# Editing an antibody against a bacterial DNA polymerase beta domain protein

The target is a bacterial protein region annotated as a DNA polymerase beta domain: MAERKSTNKLSATKAKQDSLETMLQSLKESLPELQARYGVKSLGIFSSYVHGQQKKGSDLDLLVEFNEQAPVTLVGFVRLERELGKVVGRKVDLVERDTLKPVIGKRILEELIPV

The starting binder is an antibody Fv: VH: QVQLVQSGAEVKKPGSSVKVSCKASGGSIRDYILSWVRQAPGQGLEWMGWIVGENGKTNYAQKFQGRVIITADESSNTAYMELNSLKSEDTAVYYCAKVRYDLASDSYDSDDDALDIWGQGTMVTVSS VL: DIVLTQTPLSLPVSLGDQASISCRSSQSLVNNNGNTYLHWYLQKPGQSPKLLIYKVSNRYSGVPDRFSGSGSGTDFTLKISRVEAEDLGVYFCSQALYYPSQTFGAGTKLELK

In silico complex, binder last:
Amino acid sequence: MAERKSTNKLSATKAKQDSLETMLQSLKESLPELQARYGVKSLGIFSSYVHGQQKKGSDLDLLVEFNEQAPVTLVGFVRLERELGKVVGRKVDLVERDTLKPVIGKRILEELIPV
Amino acid sequence: QVQLVQSGAEVKKPGSSVKVSCKASGGSIRDYILSWVRQAPGQGLEWMGWIVGENGKTNYAQKFQGRVIITADESSNTAYMELNSLKSEDTAVYYCAKVRYDLASDSYDSDDDALDIWGQGTMVTVSS
Amino acid sequence: DIVLTQTPLSLPVSLGDQASISCRSSQSLVNNNGNTYLHWYLQKPGQSPKLLIYKVSNRYSGVPDRFSGSGSGTDFTLKISRVEAEDLGVYFCSQALYYPSQTFGAGTKLELK
């Protein structure tokens, strides 16, 4: 009984960590194709906890930077966000680096997990 | 066959709000990107914003930031555009229109942002 | 931001005439994938706009072949080989290459002399 309860608790913690590692690996595997198709320079994961705005369900916040010579169409940005969601298996909130406000942007960049 | 049918004409006083509906048939708004475009009498077309039906993500033209709210309700298959703090210069026909790109048929060759299906338009008159 | 400049703003014609409408973009509308994202719409009197031509030269379903589009980079043309009464109205060019905005030209009114 105690051993089973501890096992369930450990399994839930391990599954959460494995899920994050799995998402990172999937993003890394997909990144070269996304860079070629969409002109992605860099991609990173950040937490909404930095903003004090948690409880967005299971959404994953991603920060993207594009190459200077790669304008992104309306449809292109939507497609990229959707493709990233399929890659990680959950909703993605994609944010373009150039739209960050200075104070919030500094905090996000300090806590960014690069892909 | 996809159709977009909008709510009827409205007459509003300055300072009030209007909420225009856009009901889809022949398909699911979950699969669409919907754009809202207005046209003042005798004038051209002015983009207001868009919404992704699948996840509710929006973008608004800077001119309308803080005054416009675009939403989608999957259960009623209806999108809405609400414009607040109305002024006489907001008198216009308001259109919803579907982007050709379809989220359900997401393929490399479907990367097309033209507006292929338009609602019939909703006249909003703002006068004292 | 992108500006689309249409000329002329008014184009008087007789039925059967050839008509030509210009749209010039302040920036290139060519994407890195080689596609060009310039579209044309017709708004007939009292109606909503209808898509005519997408991505420069592709006729939308049901659009007669008297309509043709051409151009590259920043300069685009819509041609009507023989104007018919149902072609009268306002023609708009548009683009959405530069996320998140969509942009329309001011329109060209095709009208009878």
């Amino acid at each position: 009984m105690a051993e089973r309860k501890s096992t369930n608790k450990l399994s839930a913690t391990k599954a959460k960590q494995d899920s994050l590692e799995t998402m990172l690996q999937s993003l890394k595997e997909s990144l070269p194709e996304l860079q070629a198709r969409y002109g992605v320079k860099s991609l990173g994961i950040f937490s909404s906890y930095v903003h004090g705005q948690q409880k967005k369900g299971s959404d994953l916040d991603l920060l993207v930077e594009f190459n200077e010579q790669a304008p992104v169409t309306l449809v292109g940005f939507v497609r990229l966000e959707r493709e990233l969601g399929k890659v990680v298996g959950r909703k993605v909130d994609l944010v373009e680096r150039d739209t960050l406000k200075p104070v919030i942007g500094k905090r996000i960049l300090e806590e960014l997990i690069p892909v | 066959q996809v159709q977009l049918v909008q709510s009827g004409a409205e007459v509003k006083k300055p300072g009030s709000s209007v909420k225009v509906s856009c009901k889809a048939s022949g398909g699911s708004i979950r699969d669409y990107i919907l754009s809202w475009v207005r046209q003042a009498p005798g004038q051209g077309l002015e983009w207001m914003g868009w919404i992704v039906g699948e996840n509710g993500k929006t973008n608004y033209a800077q001119k309308f930031q803080g005054r416009v709210i675009i939403t989608a309700d999957e259960s009623s298959n209806t999108a809405y555009m609400e414009l607040n703090s109305l002024k006489s210069e907001d008198t216009a026909v308001y259109y919803c229109a579907k982007v050709r790109y379809d989220l359900a048929s997401d393929s490399y060759d479907s990367d097309d942002d033209a507006l292929d299906i338009w609602g019939q338009g909703t006249m909003v008159t703002v006068s004292s | 931001d992108i500006v689309l400049t249409q000329t002329p703003l008014s184009l008087p014609v007789s039925l059967g005439d050839q008509a030509s409408i210009s749209c010039r973009s302040s920036q290139s509308l060519v994407n890195n994938n080689g596609n060009t994202y310039l579209h044309w719409y017709l708004q007939k009197p009292g109606q909503s706009p209808k898509l005519l031509i997408y991505k420069v030269s592709n006729r939308y379903s049901g659009v007669p072949d008297r309509f043709s589009g051409s151009g590259s980079g920043t300069d685009f043309t819509l041609k009507i080989s023989r104007v018919e009464a149902e072609d009268l109205g306002v023609y708009f060019c548009s683009q959405a290459l530069y996320y998140p905005s969509q942009t329309f030209g001011a329109g060209t009114k095709l009208e009878l002399k």

Binder residues carry the prefix H: (heavy) or L: (light), and target residues have none. Numbering runs sequentially along each chain. All structures and binding outcomes here are computed, not measured.

The site centres on a helix with a greasy face (L74, V75, F77, V78) and charged side chains (R79, E81, R82). A loop, P71 to T73, leads into it, and a strand carrying D93 and L94 lies nearby. The heavy chain covers most of the helix, while CDR-L3 forms backbone hydrogen bonds with the loop. Each variant is built on and compared with the baseline, the best design so far.

## 1. H:A104E + H:D113Y

Both positions lie in CDR-H3. H:A104 has no steady target contact, and H:D113 only grazes T73 and V75.

The variant ranks worse and is dropped. H:Y113 hydrogen-bonds to T73 and packs against T73 and V75, while H:E104 finds no partner. However, H:D106 loses its salt bridges to both R79 and R82, and H:Y101 leaves R79. The weakened hold on these arginines may outweigh the new packing, though neither edit can be singled out.

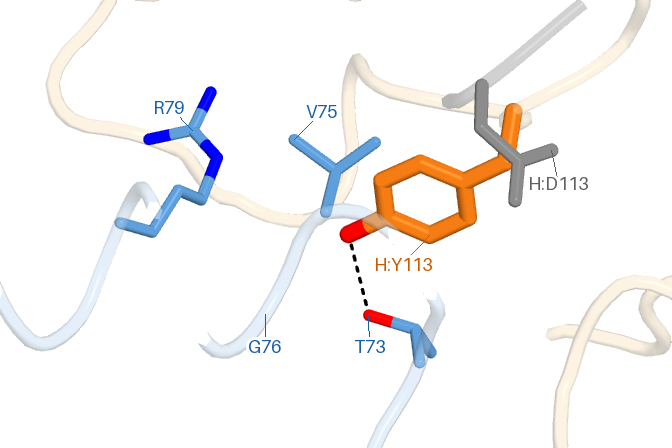
H:D113Y beside T73, V75 and R79, with the old side chain gray, the new one orange and target residues blue. Only one of the repeated predictions is pictured each time, with dashes for its possible hydrogen bonds; the text counts only contacts that most of the models share.

## 2. H:Y101Q + H:D113E

In CDR-H3, H:Y101 rests on V75 and R79 and hydrogen-bonds to R82, while H:D113 skims T73 and V75.

The ranking hardly moves, so the baseline stays. H:Q101 keeps only V75, and H:D106 loses its bridge to R79. The longer H:E113 hydrogen-bonds to T73 and the V75 backbone, so gains and losses may cancel.

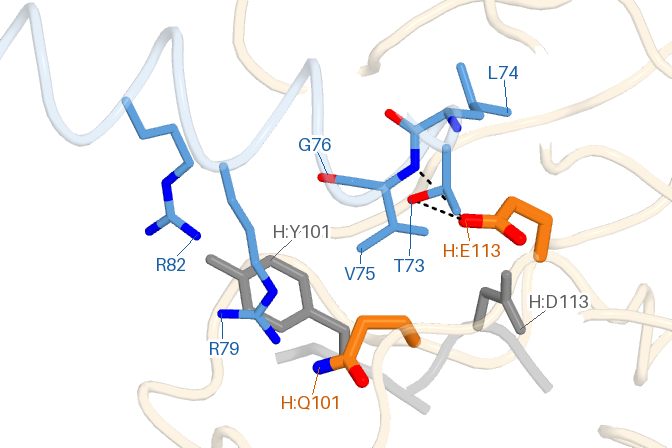
H:Y101Q + H:D113E with T73, V75, R79 and R82.

## 3. H:D113E

Here the aspartate that brushes T73 and V75 is lengthened on its own.

This is expected to neither help nor hurt, and it is not kept. H:E113 makes the same hydrogen bonds and packs along T73, L74 and V75, while H:D106 loses its bridge to R82. Since glutamate alone is neutral, H:Y101Q probably cost little in variant 2.

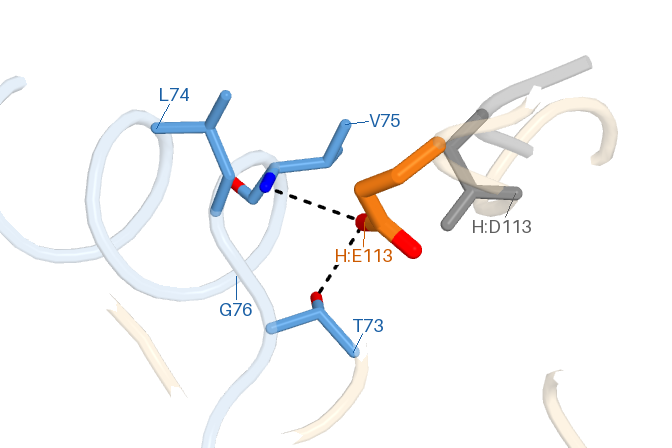
H:D113E next to T73, L74 and V75.

## 4. L:N32I

L:N32, in CDR-L1, packs against A70, just before the target loop.

The modelled interface improves, making this the new baseline. L:I32 lightly touches A36, R37, G39 and A70. Its neighbour L:N31 gains a hydrogen bond to the P71 backbone, and H:D111 settles on V75. Isoleucine sheds water more easily than asparagine and may suit a spot flanked by alanines, although such faint contacts explain the gain only partly.

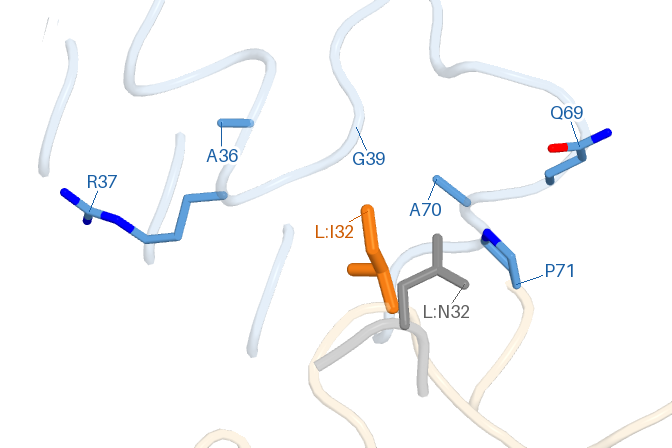
L:N32I among A36, R37, G39 and A70.

## 5. H:V52I + H:D111G

H:V52, in CDR-H2, now only just reaches V78. H:D111, in CDR-H3, leans on V75.

The variant ranks level with the baseline and is set aside. The larger H:I52 packs on V78, whereas H:G111 merely skirts V75 and R79, and H:L103 stops packing on R82. Packing seems to be relocated rather than increased.

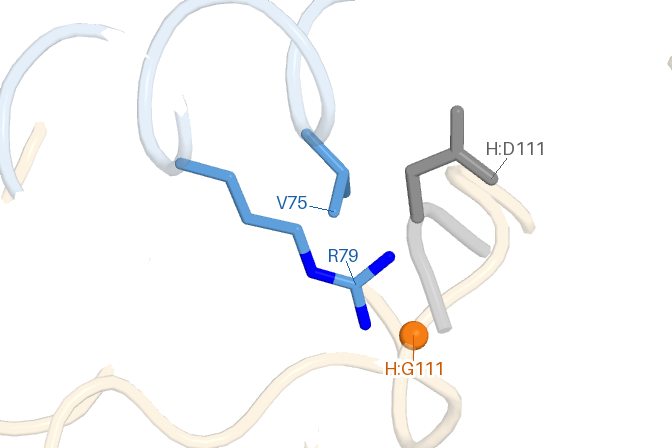
H:D111G near V75 and R79, with the old binder laid onto the new pose.

## 6. L:Y99W

L:Y99, in CDR-L3, forms a backbone hydrogen bond with V72 and packs against V72, T73, L74, F77 and E96.

Predicted stability is essentially unchanged, and tyrosine stays. H-bonding along the loop is rearranged: L:Y98 takes over the V72 bond, along with the F77 packing, and L:L97 loses its bond to T73. L:W99 itself packs only on T99. Tryptophan may be too bulky for the original niche, with its neighbour compensating.

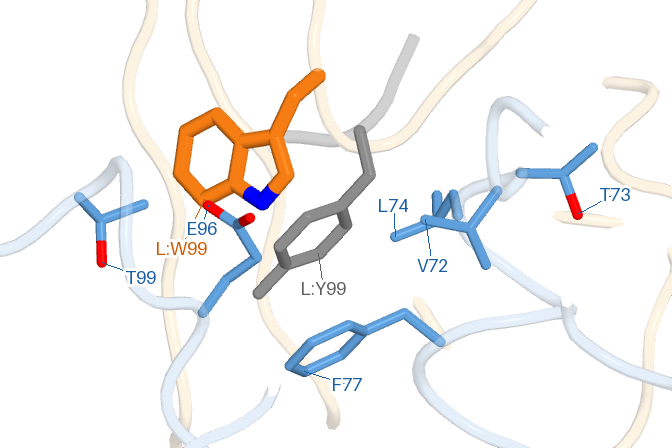
L:Y99W with V72, L74, F77, E96 and T99.

## 7. L:L97I + L:Y98W

Both CDR-L3 residues rest on P71, and L:L97 also makes a backbone hydrogen bond with T73.

No clear change in binding is expected, so neither edit is kept. Both replacements still cover P71. L:W98 extends to A70, but L:I97 lacks the T73 bond. The proline appears to accept different nonpolar partners.

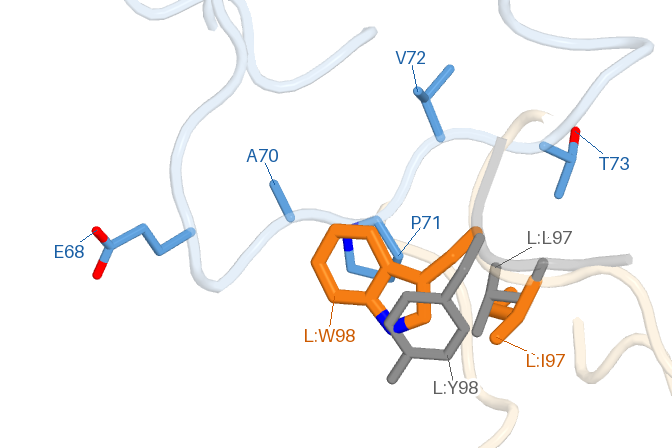
L:L97I + L:Y98W along A70, P71 and T73.

## 8. H:D113S

This edit shortens and neutralizes the aspartate lying loosely against T73 and V75.

The modelled interface holds steady, and the baseline stands. H:S113 hydrogen-bonds to the V75 backbone, while the bonds from H:N55 to E81 and L:N31 to P71 disappear. A negative charge seems unnecessary here.

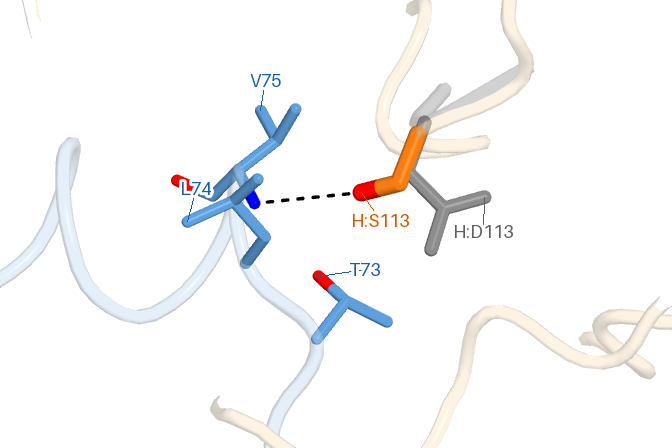
H:D113S beside T73, L74 and V75.

## 9. H:N55R + H:D109H

H:N55, in CDR-H2, hydrogen-bonds to E81. H:D109, in CDR-H3, has no lasting target contact.

The pair ranks about the same and is not adopted. H:R55 forms salt bridges with D59 and E81 and a hydrogen bond to the V92 backbone, while H:H109 stays unengaged. Arginine matches this acidic patch, but its salt bridges may only repay the cost of displacing water and fixing a flexible side chain.

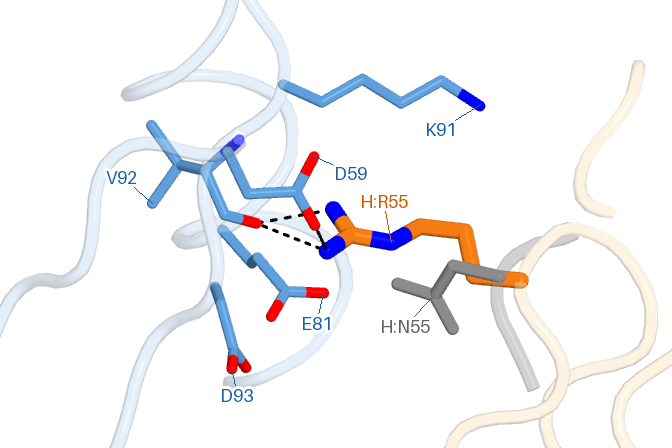
H:N55R with D59, E81 and V92.

## 10. L:A96D + L:Y99R

In CDR-L3, L:A96 brushes T73 and L74, and L:Y99 spans V72, T73, L74, F77 and E96.

These edits are predicted to neither stabilize nor destabilize the complex, and both are dropped. L:D96 only grazes T73. L:R99 hydrogen-bonds to the V72 backbone, packs from V72 to L74 and forms a salt bridge with E96, but misses F77. Its long stem and charged tip plausibly substitute for the ring.

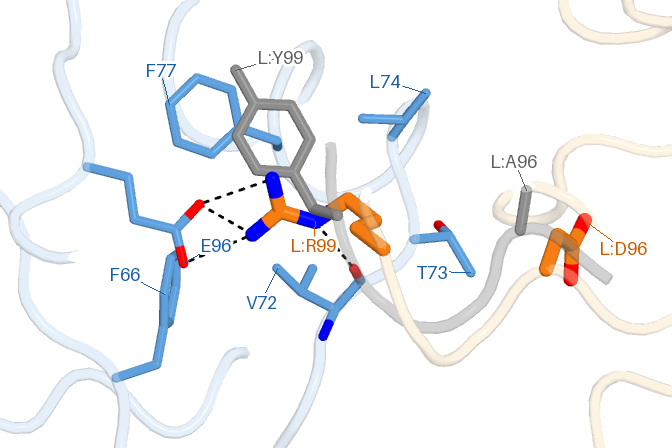
L:A96D + L:Y99R around V72, T73, L74, F77 and E96.

## 11. H:D111T

H:D111, which packs on V75, becomes a neutral, branched residue.

The result is a tie, leaving the baseline in place. H:T111 packs on R79 instead, as does H:Y108. The V75 contact that appeared in variant 4 therefore looks dispensable.

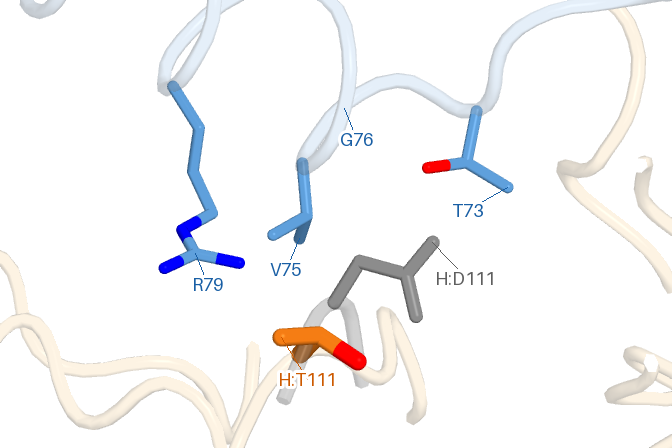
H:D111T near V75 and R79.

## 12. H:D113R + L:Y99N

H:D113 sits at the edge of T73 and V75, while L:Y99 binds the V72 backbone and covers L74 and F77.

This variant is expected to be a far weaker binder and is discarded. Its pose is too uncertain to read contacts from. Asparagine may be too small and polar for the greasy niche, and arginine may be crowded or repelled by R79. Neither edit is tested alone, so the cause is unresolved.

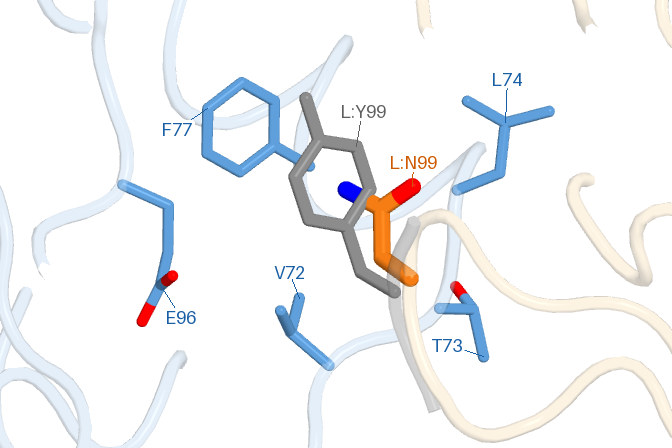
L:Y99N with V72, L74, F77 and E96, the variant laid onto the baseline's pose.

## 13. L:Y99L + L:P100Y

L:Y99 occupies its niche beside V72, L74 and F77, and the adjacent L:P100 packs on target T99.

The ranking is much the same, so the baseline carries on. L:L99 preserves the V72 backbone bond and the packing on V72, L74 and F77, while L:Y100 makes no steady contact. A sizeable nonpolar side chain seems sufficient at L:99, even without a ring.

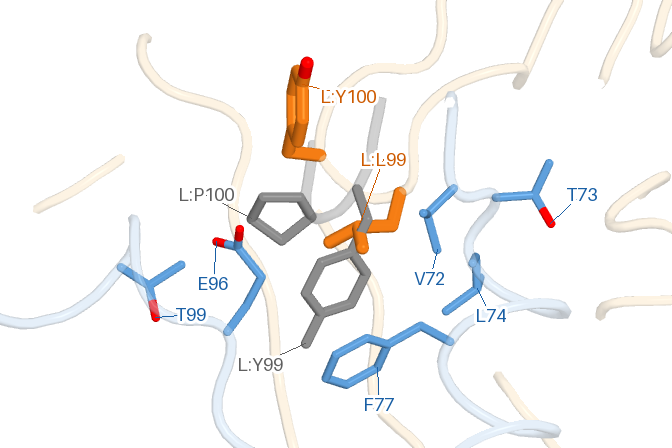
L:Y99L + L:P100Y with V72, L74, F77 and T99.

## 14. H:Y108E + L:P100N

H:Y108, in CDR-H3, touched R37 at the start but has no steady contact in the baseline. L:P100 rests on T99.

Together the edits are predicted to stabilize the complex, and both join the baseline. H:E108 comes just within reach of R79, and L:N100 lightly touches E96 and T99. L:Y99 gains a hydrogen bond to E96, and H:D113 packs on L74. Glutamate may complement the helix's positive charge, though no salt bridge forms, and removing proline may let CDR-L3 settle. The credit cannot be divided between them.

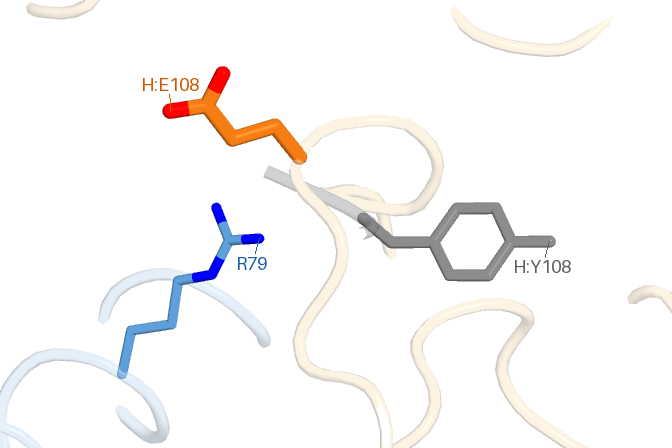
H:Y108E beside R79.

## 15. H:L115F

H:L115, near the end of CDR-H3, makes no steady contact with the target.

The edit leaves the modelled interface no better or worse, and leucine stays. H:F115 also misses the target, so its extra bulk probably has nothing to bind.

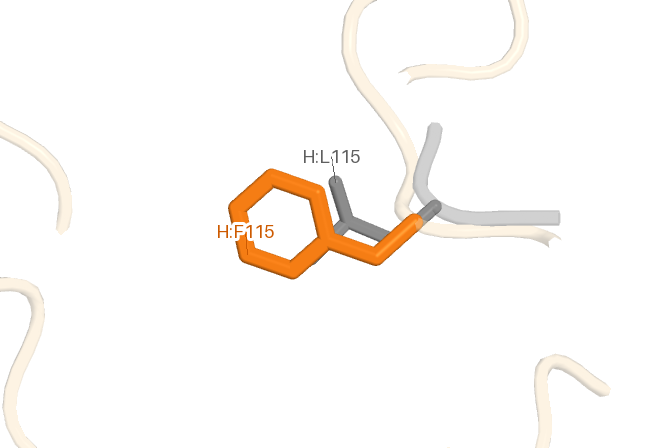
H:L115F, with no target residue close enough to be drawn.

## What this target wants from a binder

The best design is variant 14, carrying L:N32I + H:Y108E + L:P100N: VH: QVQLVQSGAEVKKPGSSVKVSCKASGGSIRDYILSWVRQAPGQGLEWMGWIVGENGKTNYAQKFQGRVIITADESSNTAYMELNSLKSEDTAVYYCAKVRYDLASDSEDSDDDALDIWGQGTMVTVSS VL: DIVLTQTPLSLPVSLGDQASISCRSSQSLVNINGNTYLHWYLQKPGQSPKLLIYKVSNRYSGVPDRFSGSGSGTDFTLKISRVEAEDLGVYFCSQALYYNSQTFGAGTKLELK

It ranks far better than the starting design, and its interface is predicted with confidence.

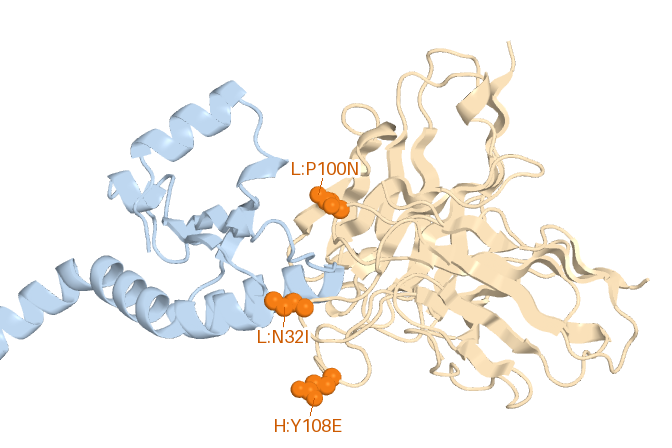
The final complex, with the target pale blue, the binder pale orange and side chains that differ from the start as orange spheres.

The predictions favor nonpolar cover for the helix, with H:I33, H:W50 and H:V99 on L74, H:I33 also on V78, and H:Y101 on V75. Complementary charges surround this patch: H:E54 pairs with R82, H:D106 with R79, and H:K57 with E81 and D93. Apart from H:Y101, these positions are never edited, so their roles are inferred from the structures.

On the light chain, the predictions favor backbone pairing of CDR-L3 with V72 and T73, nonpolar cover for P71, and a substantial side chain at L:99, where tyrosine, leucine, arginine and tryptophan all appear tolerable. The gains come at the rim, from hydrophobic isoleucine at L:32 and from acidic H:108 together with polar L:100.

The combinations to avoid are H:A104E + H:D113Y and especially H:D113R + L:Y99N. Both put a large residue at H:113, where aspartate, glutamate and serine rank alike, although the partner edits may be responsible. Extra contacts alone are a poor guide, since several variants add hydrogen bonds or salt bridges with no predicted gain in binding.